Designing a minibinder against a DUF7674 family protein

The starting design is a 73-residue minibinder that lies across its target with two helices. The target is a DUF7674 family protein from Shewanella sedimentimangrovi, possibly just one domain of it. All structures and binding outcomes here are computed, and none has been tested by experiment.

Target sequence: MINIDESLKMLSKTYPGFRDAFAKNAESWISNDGEFLYYILMSDLSNLLIKNISEGNYENTEELFLLVETLLSEGDEYVSNLISVGFLESLQNQTTVEPKYWAPLIGRQAVSFCKARDEFQGIKIEHYR

Starting binder sequence: LHTEEELDEKFDEILELMGQVEETKAEGMSAENRARISELVAEILAIAKEIEINAEKQAALNSGEYYRRYGGQ

Structure prediction before any mutation:
């Protein structure tokens, strides 16, 4: 199963801006106690993706969502939760870009998570593939 | 140019160091590890910015925009 270190390396190779966001926001996701706040890092990835989409830049977006499917299915318990509750949930919370610009692009497992969360919140988004 | 490869190597190094810190979590992050992580963060950011700047120059050259942006300096 894919662990956290492997997942971050895969993300960095798949979505090039991630390494810059990783370094730029280090004060936010590396605590004073030396604890690594990976959920903040996933929120940073979501912000980067939405910013790119808002600028009409879909470069590497398909590859990222294919990797998300791999991490949801082959990741260990921490990675699977990090991708779903961290990245996908943060993506759903974005308000800069309407869901119609990203929801049709996510894979089957990501859709399953997002629909379940939408149903829990009483929201009906119909842009998923 | 080896800038992308250098960035990849720095990212691999910081991930390995983070793994070592996690293994000693009960002791907290040593001053040496914190200093090295901070150094790697700064290096990654600098390299990534240089890659971005070079890519912008190449795209501008391909589109003819380079002379509007840089040629009047």
């Amino acid at each position: 199963m894919i662990n956290i270190d492997e997942s971050l390396k895969m993300l960095s190779k798949t979505y090039p801006g991630f390494r810059d966001a990783f370094a730029k926001n280090a004060e936010s996701w590396i605590s004073n106690d030396g604890e690594f706040l990976y959920y903040i890092l996933m929120s940073d990835l979501s912000n980067l993706l939405i910013k790119n989409i808002s600028e009409g830049n879909y470069e590497n977006t398909e590859e990222l969502f294919l990797l998300v499917e791999t991490l949801l299915s082959e990741g260990d318990e921490y990675v699977s939760n990090l991708i779903s509750v961290g990245f996908l949930e943060s993506l759903q919370n974005q308000t800069t870009v309407e869901p119609k610009y990203w929801a049709p692009l996510i894979g089957r497992q990501a859709v399953s998570f997002c629909k379940a969360r939408d149903e829990f919140q009483g929201i009906k988004i119909e842009h998923y593939r | 140019l080896h800038t992308e490869e250098e960035l990849d190597e720095k990212f691999d190094e910081i991930l390995e160091l983070m793994g070592q810190v996690e293994e000693t979590k009960a002791e907290g992050m040593s001053a040496e590890n914190r200093a090295r992580i901070s150094e790697l963060v700064a290096e990654i950011l600098a390299i990534a910015k240089e890659i971005e700047i070079n890519a912008e120059k190449q795209a501008a050259l391909n589109s003819g925009e380079y002379y509007r942006r840089y040629g009047g300096q």

The binder's first helix begins with charged contacts: E4 pairs with target R19, D8 with target K13 and R19, and D12 with target K9. Alongside runs a nonpolar stripe of L7, F11, I14, L15, M18 and V21, stretching from target R19 over F22 to W29, F36 and Y38. Binder E22 hydrogen-bonds to target Y38, and M29, in the connecting loop, rests against target G34 and F36. On the second helix, R34 bonds to the backbone of target N32 and I37 meets target F36, while V41, I44 and L45 cover the target helix around A23.

Each variant is made from, and compared with, the best design so far, called the baseline. Substitutions always refer to the binder.

1. Would you expect I44F, in the second helix, to destabilise the complex? Yes, the complex is likely destabilised. I44 sits against target A23, whose small side chain lets a neighbouring helix come close. With phenylalanine, the binder has no reliably predicted placement. A rigid ring may need more room than this close approach allows. I44 stays.

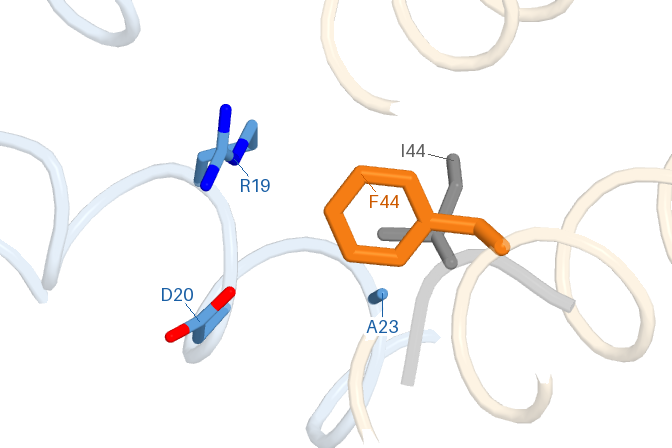
Close-up of I44F near target R19, D20 and A23, with the old side chain gray, the new one orange and the target's residues blue. Throughout, dashed lines are the polar contacts of just the one model drawn; the text counts only contacts that most of the models share.

2. Is the interaction likely to be reinforced by L7M/A48Q, one substitution in each helix? No, it is likely undermined, and badly. In the baseline, L7 leans on target R19 and A48 only grazes target D20, whereas the variant's position is uncertain. Methionine is more flexible than leucine, and glutamine is larger and more polar than alanine. Either could disturb the fit, and neither is kept.

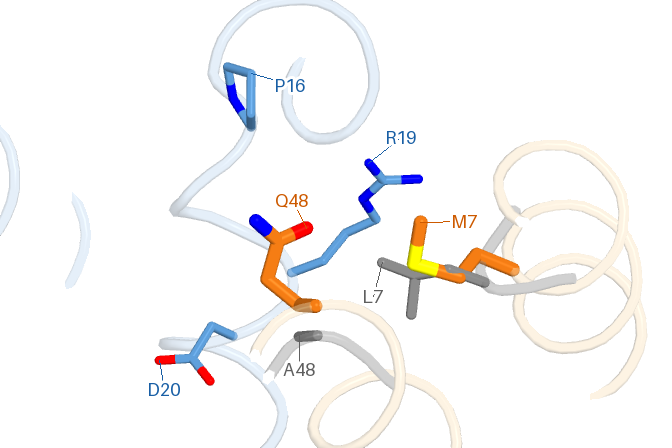
L7M/A48Q laid onto the earlier design's pose, with target P16, R19 and D20.

3. Is A46P, in the second helix, expected to keep, gain or lose binding? It is likely to lose a great deal. A46 has no lasting contact with the target, yet the variant cannot be docked with any certainty. Proline lacks the backbone NH that a helix needs for hydrogen bonding, so it probably distorts the helix that presents V41, I44 and L45. The baseline stands.

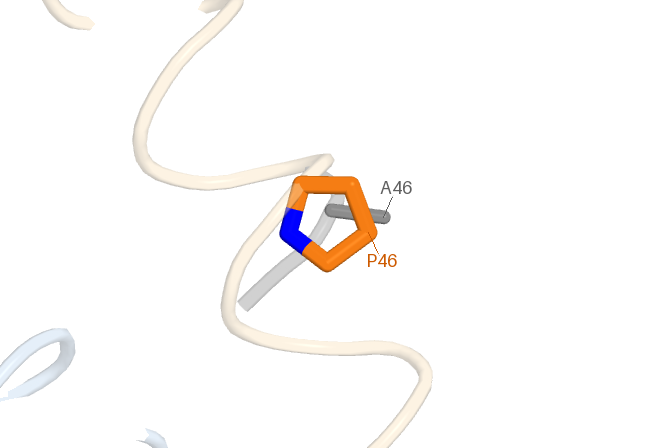
Close-up of A46P, with no target residue near enough to be drawn.

4. Estimate whether G28T, in the loop between the helices, improves, impairs or maintains binding. It likely impairs it. G28 makes no regular target contact and the threonine variant has no dependable placement, so contacts do not explain the loss. Glycine can adopt backbone angles that are difficult for a β-branched residue, and the turn may rely on that freedom. G28 is retained.

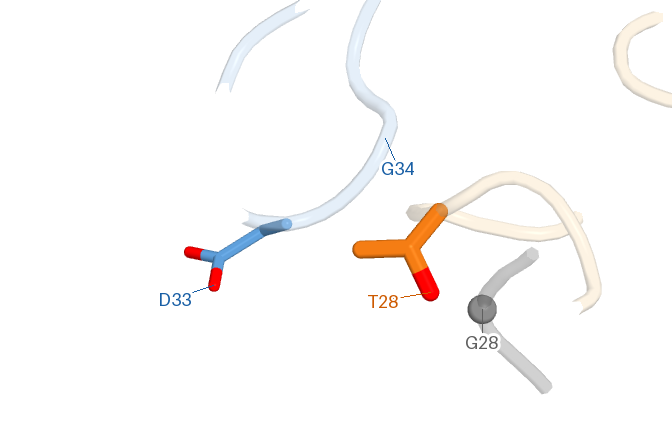
Close-up of G28T with target D33 and G34.

5. How would F11W, in the first helix, change engagement with the target? It is predicted to weaken engagement. F11 lies among target S12, R19 and F22, where its ring can meet both an aromatic neighbour and the nonpolar stem of arginine. Tryptophan leaves the binding arrangement unresolved. It is also aromatic, but its wider ring system may not fit the same space. F11 stays.

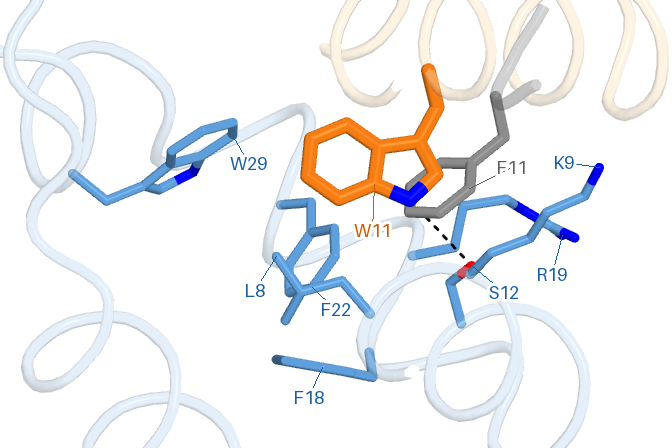
Close-up of F11W amid target L8, K9, S12, F18, R19, F22 and W29.

6. True or false: L7F, early in the first helix, changes binding very little. False; predicted binding deteriorates sharply. L7 lies against target R19, which also forms salt bridges with binder E4 and D8. With phenylalanine, no trustworthy complex emerges. Although a ring can stack on arginine, here it may crowd a side chain that several binder residues share. L7 is kept.

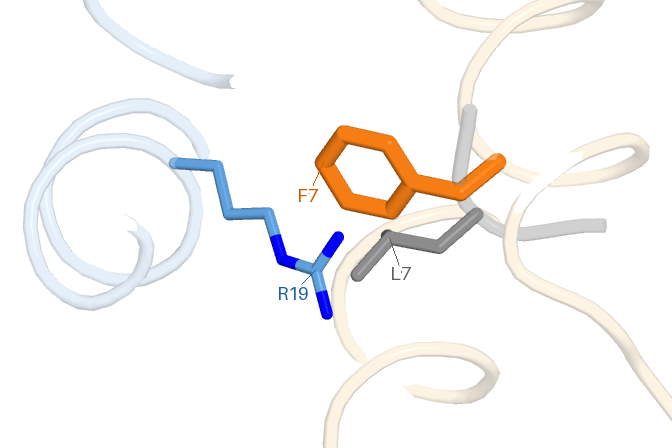
Close-up of L7F beside target R19.

7. Would you expect V21P, late in the first helix, to destabilise the complex? Yes, the complex is likely much less stable. V21 provides a nonpolar surface for target F36, and the proline variant has no well-defined position on the target. Proline probably both changes that surface and bends the helix near M18 and E22, which also touch F36. The substitution is dropped.

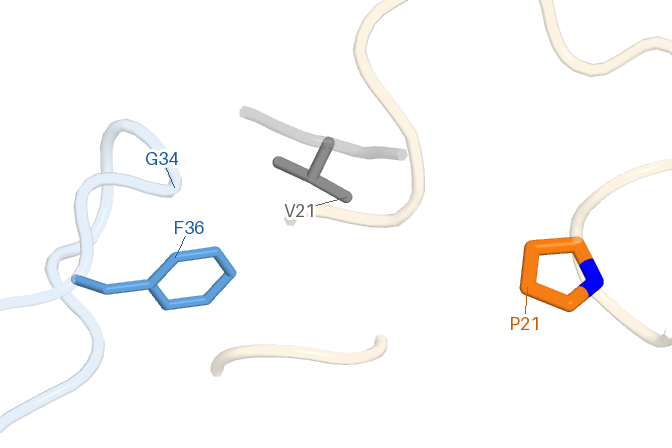
V21P laid onto the earlier design's pose, with target G34 and F36.

8. Is the interaction likely to be reinforced by A46D, in the second helix? No, it is likely left about as it is. Neither alanine nor aspartate makes a persistent target contact here. Tolerance of a charge suggests an exposed position, and supports the idea that proline's problem at this site lies in the backbone. With no clear gain, A46 remains.

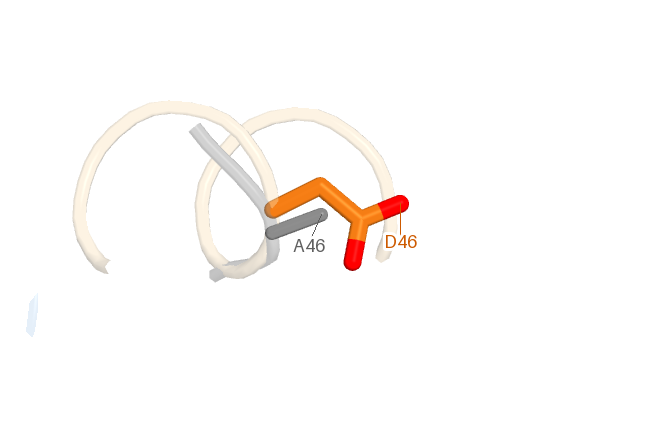
Close-up of A46D, with no target residue within drawing range.

9. Is V41I, in the second helix, expected to keep, gain or lose binding? It is likely to gain binding. Isoleucine touches target A23 and A26, just as valine does, while binder I37 loosens its contact with target F36. The contacts alone do not account for the gain, though the extra carbon may fill the space over these small alanines more fully. V41I enters the baseline.

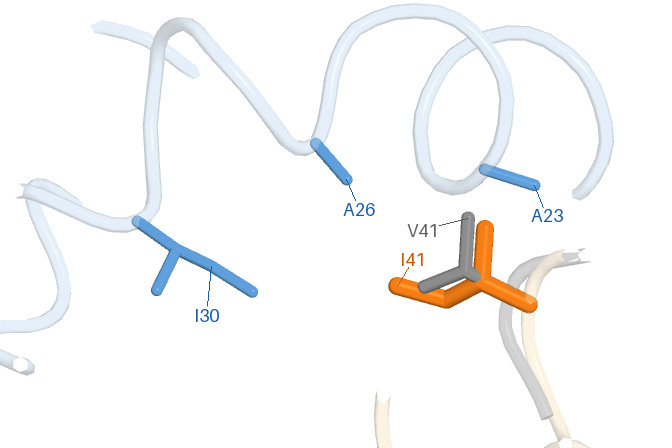
Close-up of V41I with target A23, A26 and I30.

10. Estimate whether K25R/I41L, one substitution in each helix, improves, impairs or maintains binding. The pair likely impairs it. K25 has no stable target contact, and arginine only brushes target E35. Leucine at 41 touches target F22 and A23 instead of A23 and A26. Binder I37 regains target F36 and L45 reaches target D20, so added contacts need not mean a better prediction. The loss cannot be assigned to either substitution, and both are set aside.

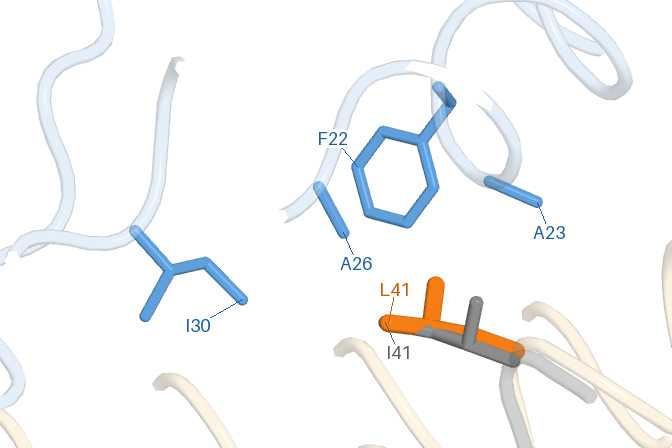
Close-up of I41L with target F22, A23, A26 and I30.

11. How would I37V/I41L, a turn apart in the second helix, change engagement? It is predicted to strengthen engagement greatly. The binder shifts on the target. Position 41 leaves target A23 and A26 for the loop residues N32 and G34, while position 37 trades glancing contacts with target I30 and F36 for equally light ones with D33 and G34. Binder V21 now also meets target G34, K25 hydrogen-bonds to the G34 backbone, and L45 takes over target A26. In exchange, E22 loses its bond to target Y38, and M29 leaves target G34 and F36. Leucine at 41 also appears in the unsuccessful previous variant, so it is no guarantee of a gain; the smaller valine may give it room to settle against the loop. The pair becomes part of the baseline.

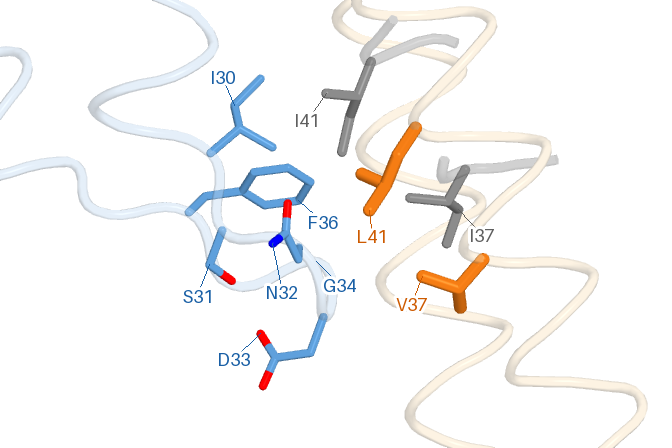
I37V/I41L with the old binder laid onto the new pose, showing target I30, S31, N32, D33, G34 and F36.

12. True or false: G19P/K25R, both in the first helix, changes binding very little. False; predicted binding deteriorates severely. G19 has no consistent target contact, K25 bonds to the backbone of target G34, and the double variant cannot be placed reliably. A proline right beside M18 is the likelier culprit on chemical grounds, though this variant cannot separate the two effects. Neither is carried forward.

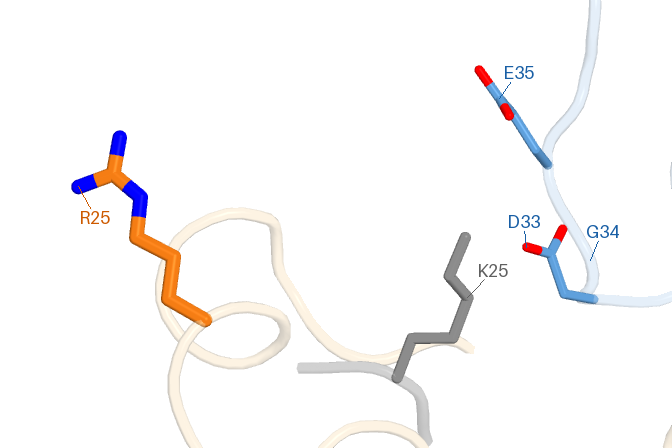
K25R in the double variant laid onto the earlier design's pose, with target D33, G34 and E35.

13. Would you expect E56D, far along the second helix, to destabilise the complex? No, stability likely stays about the same. Neither residue holds a contact with the target. Shortening the side chain while keeping its charge appears to matter little here, and E56 stays.

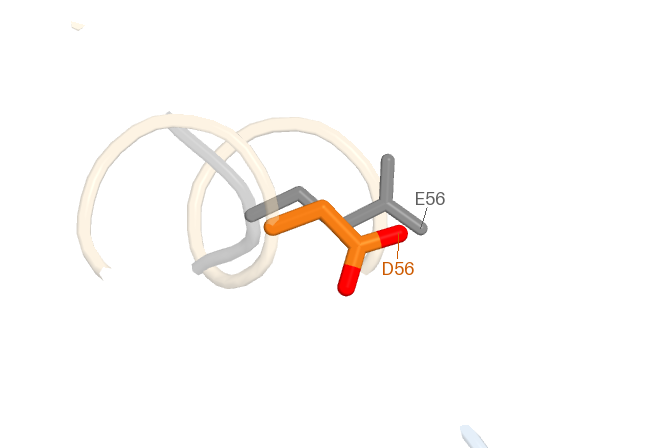
Close-up of E56D, with no target residue close enough to show.

14. Is the interaction likely to be reinforced by K25R alone, at the end of the first helix? No, it is likely left much as it is. Arginine replaces lysine's bond to the target G34 backbone with a backbone hydrogen bond and a salt bridge to target D33, and it rests against G34. Meanwhile, binder D12 loses target K9 and L41 loses target N32, so gains and losses may cancel. This result points to proline as the main problem in G19P/K25R. The baseline keeps K25.

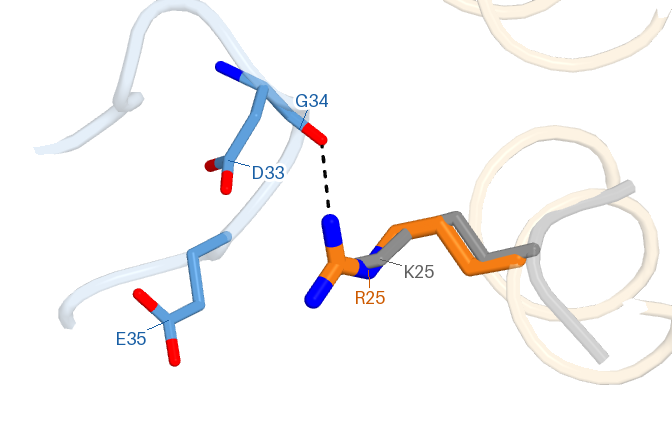
Close-up of K25R with target D33, G34 and E35.

15. Is D8E, in the first helix, expected to keep, gain or lose binding? It is likely to keep it. Glutamate preserves aspartate's salt bridge with target R19 and adds a hydrogen bond to target S12, while binder D12 sits less snugly against target K9. Either acid seems able to serve the arginine, and D8 is retained.

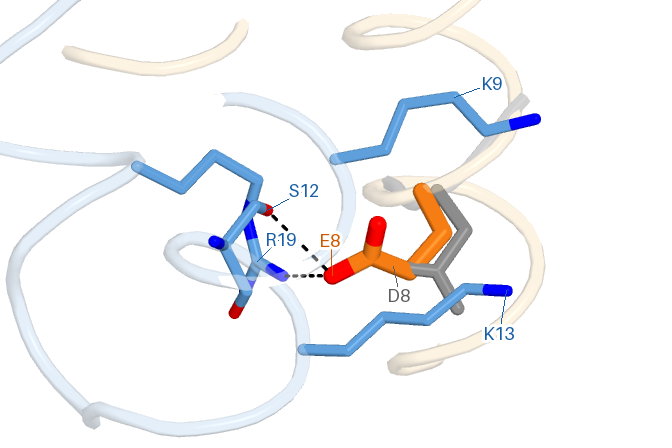
Close-up of D8E with target K9, S12, K13 and R19.

16. Estimate whether M18L, in the first helix, improves, impairs or maintains binding. It likely impairs binding heavily. M18 nestles among target W29, F36 and Y38, while the leucine variant has no credible predicted placement. Methionine's unbranched chain and polarisable sulfur suit aromatic surroundings. Leucine is similarly nonpolar, but is probably too short and branched to fit in the same way. M18 stays.

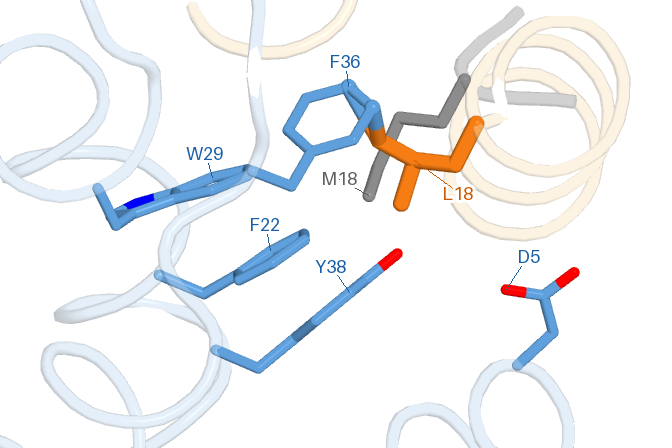
Close-up of M18L with target D5, F22, W29, F36 and Y38.

The best design is the one from variant 11, which differs from the start by I37V/V41L. Its predicted binding is far better than the starting design's, and its interface is modelled with confidence.

Final binder sequence: LHTEEELDEKFDEILELMGQVEETKAEGMSAENRARVSELLAEILAIAKEIEINAEKQAALNSGEYYRRYGGQ

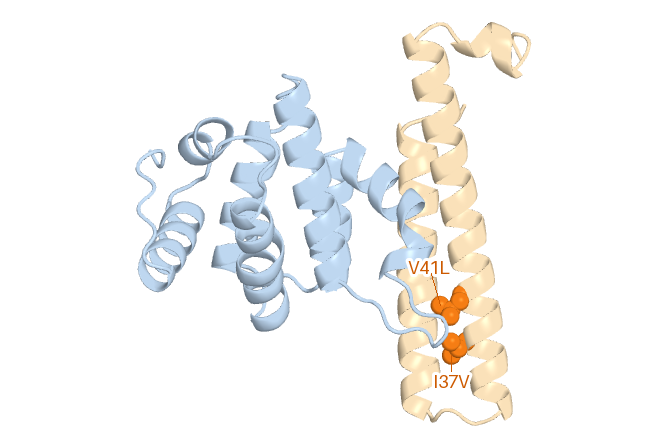
The whole final complex, with the target pale blue, the binder pale orange and the side chains that differ from the start as orange spheres.

Against this target, the predictions favor a closely fitted nonpolar stripe on the binder's first helix. It needs leucine at 7 against target R19, phenylalanine at 11 among target L8, K9, S12, R19 and F22, and methionine at 18 in the target's aromatic cluster, supported by I14, L15 and V21. Acids at binder positions 4, 8 and 12 complement target R19 and K9, with either length tolerated at 8. Lysine or arginine at 25 can hydrogen-bond to the target loop at D33 and G34.

On the second helix, the predictions favor V37 together with L41, which meets target N32 and G34. In that arrangement binder L45 covers target A26, and A48, I51, E52 and A55 continue along the target helix from R19 to K24. They disfavor larger rings at 7 and 11, leucine at 18 and proline within either helix, as well as phenylalanine at 44 and threonine at 28, both tried only before the binder shifts. Aspartate at 46 or 56, away from the target, makes little predicted difference.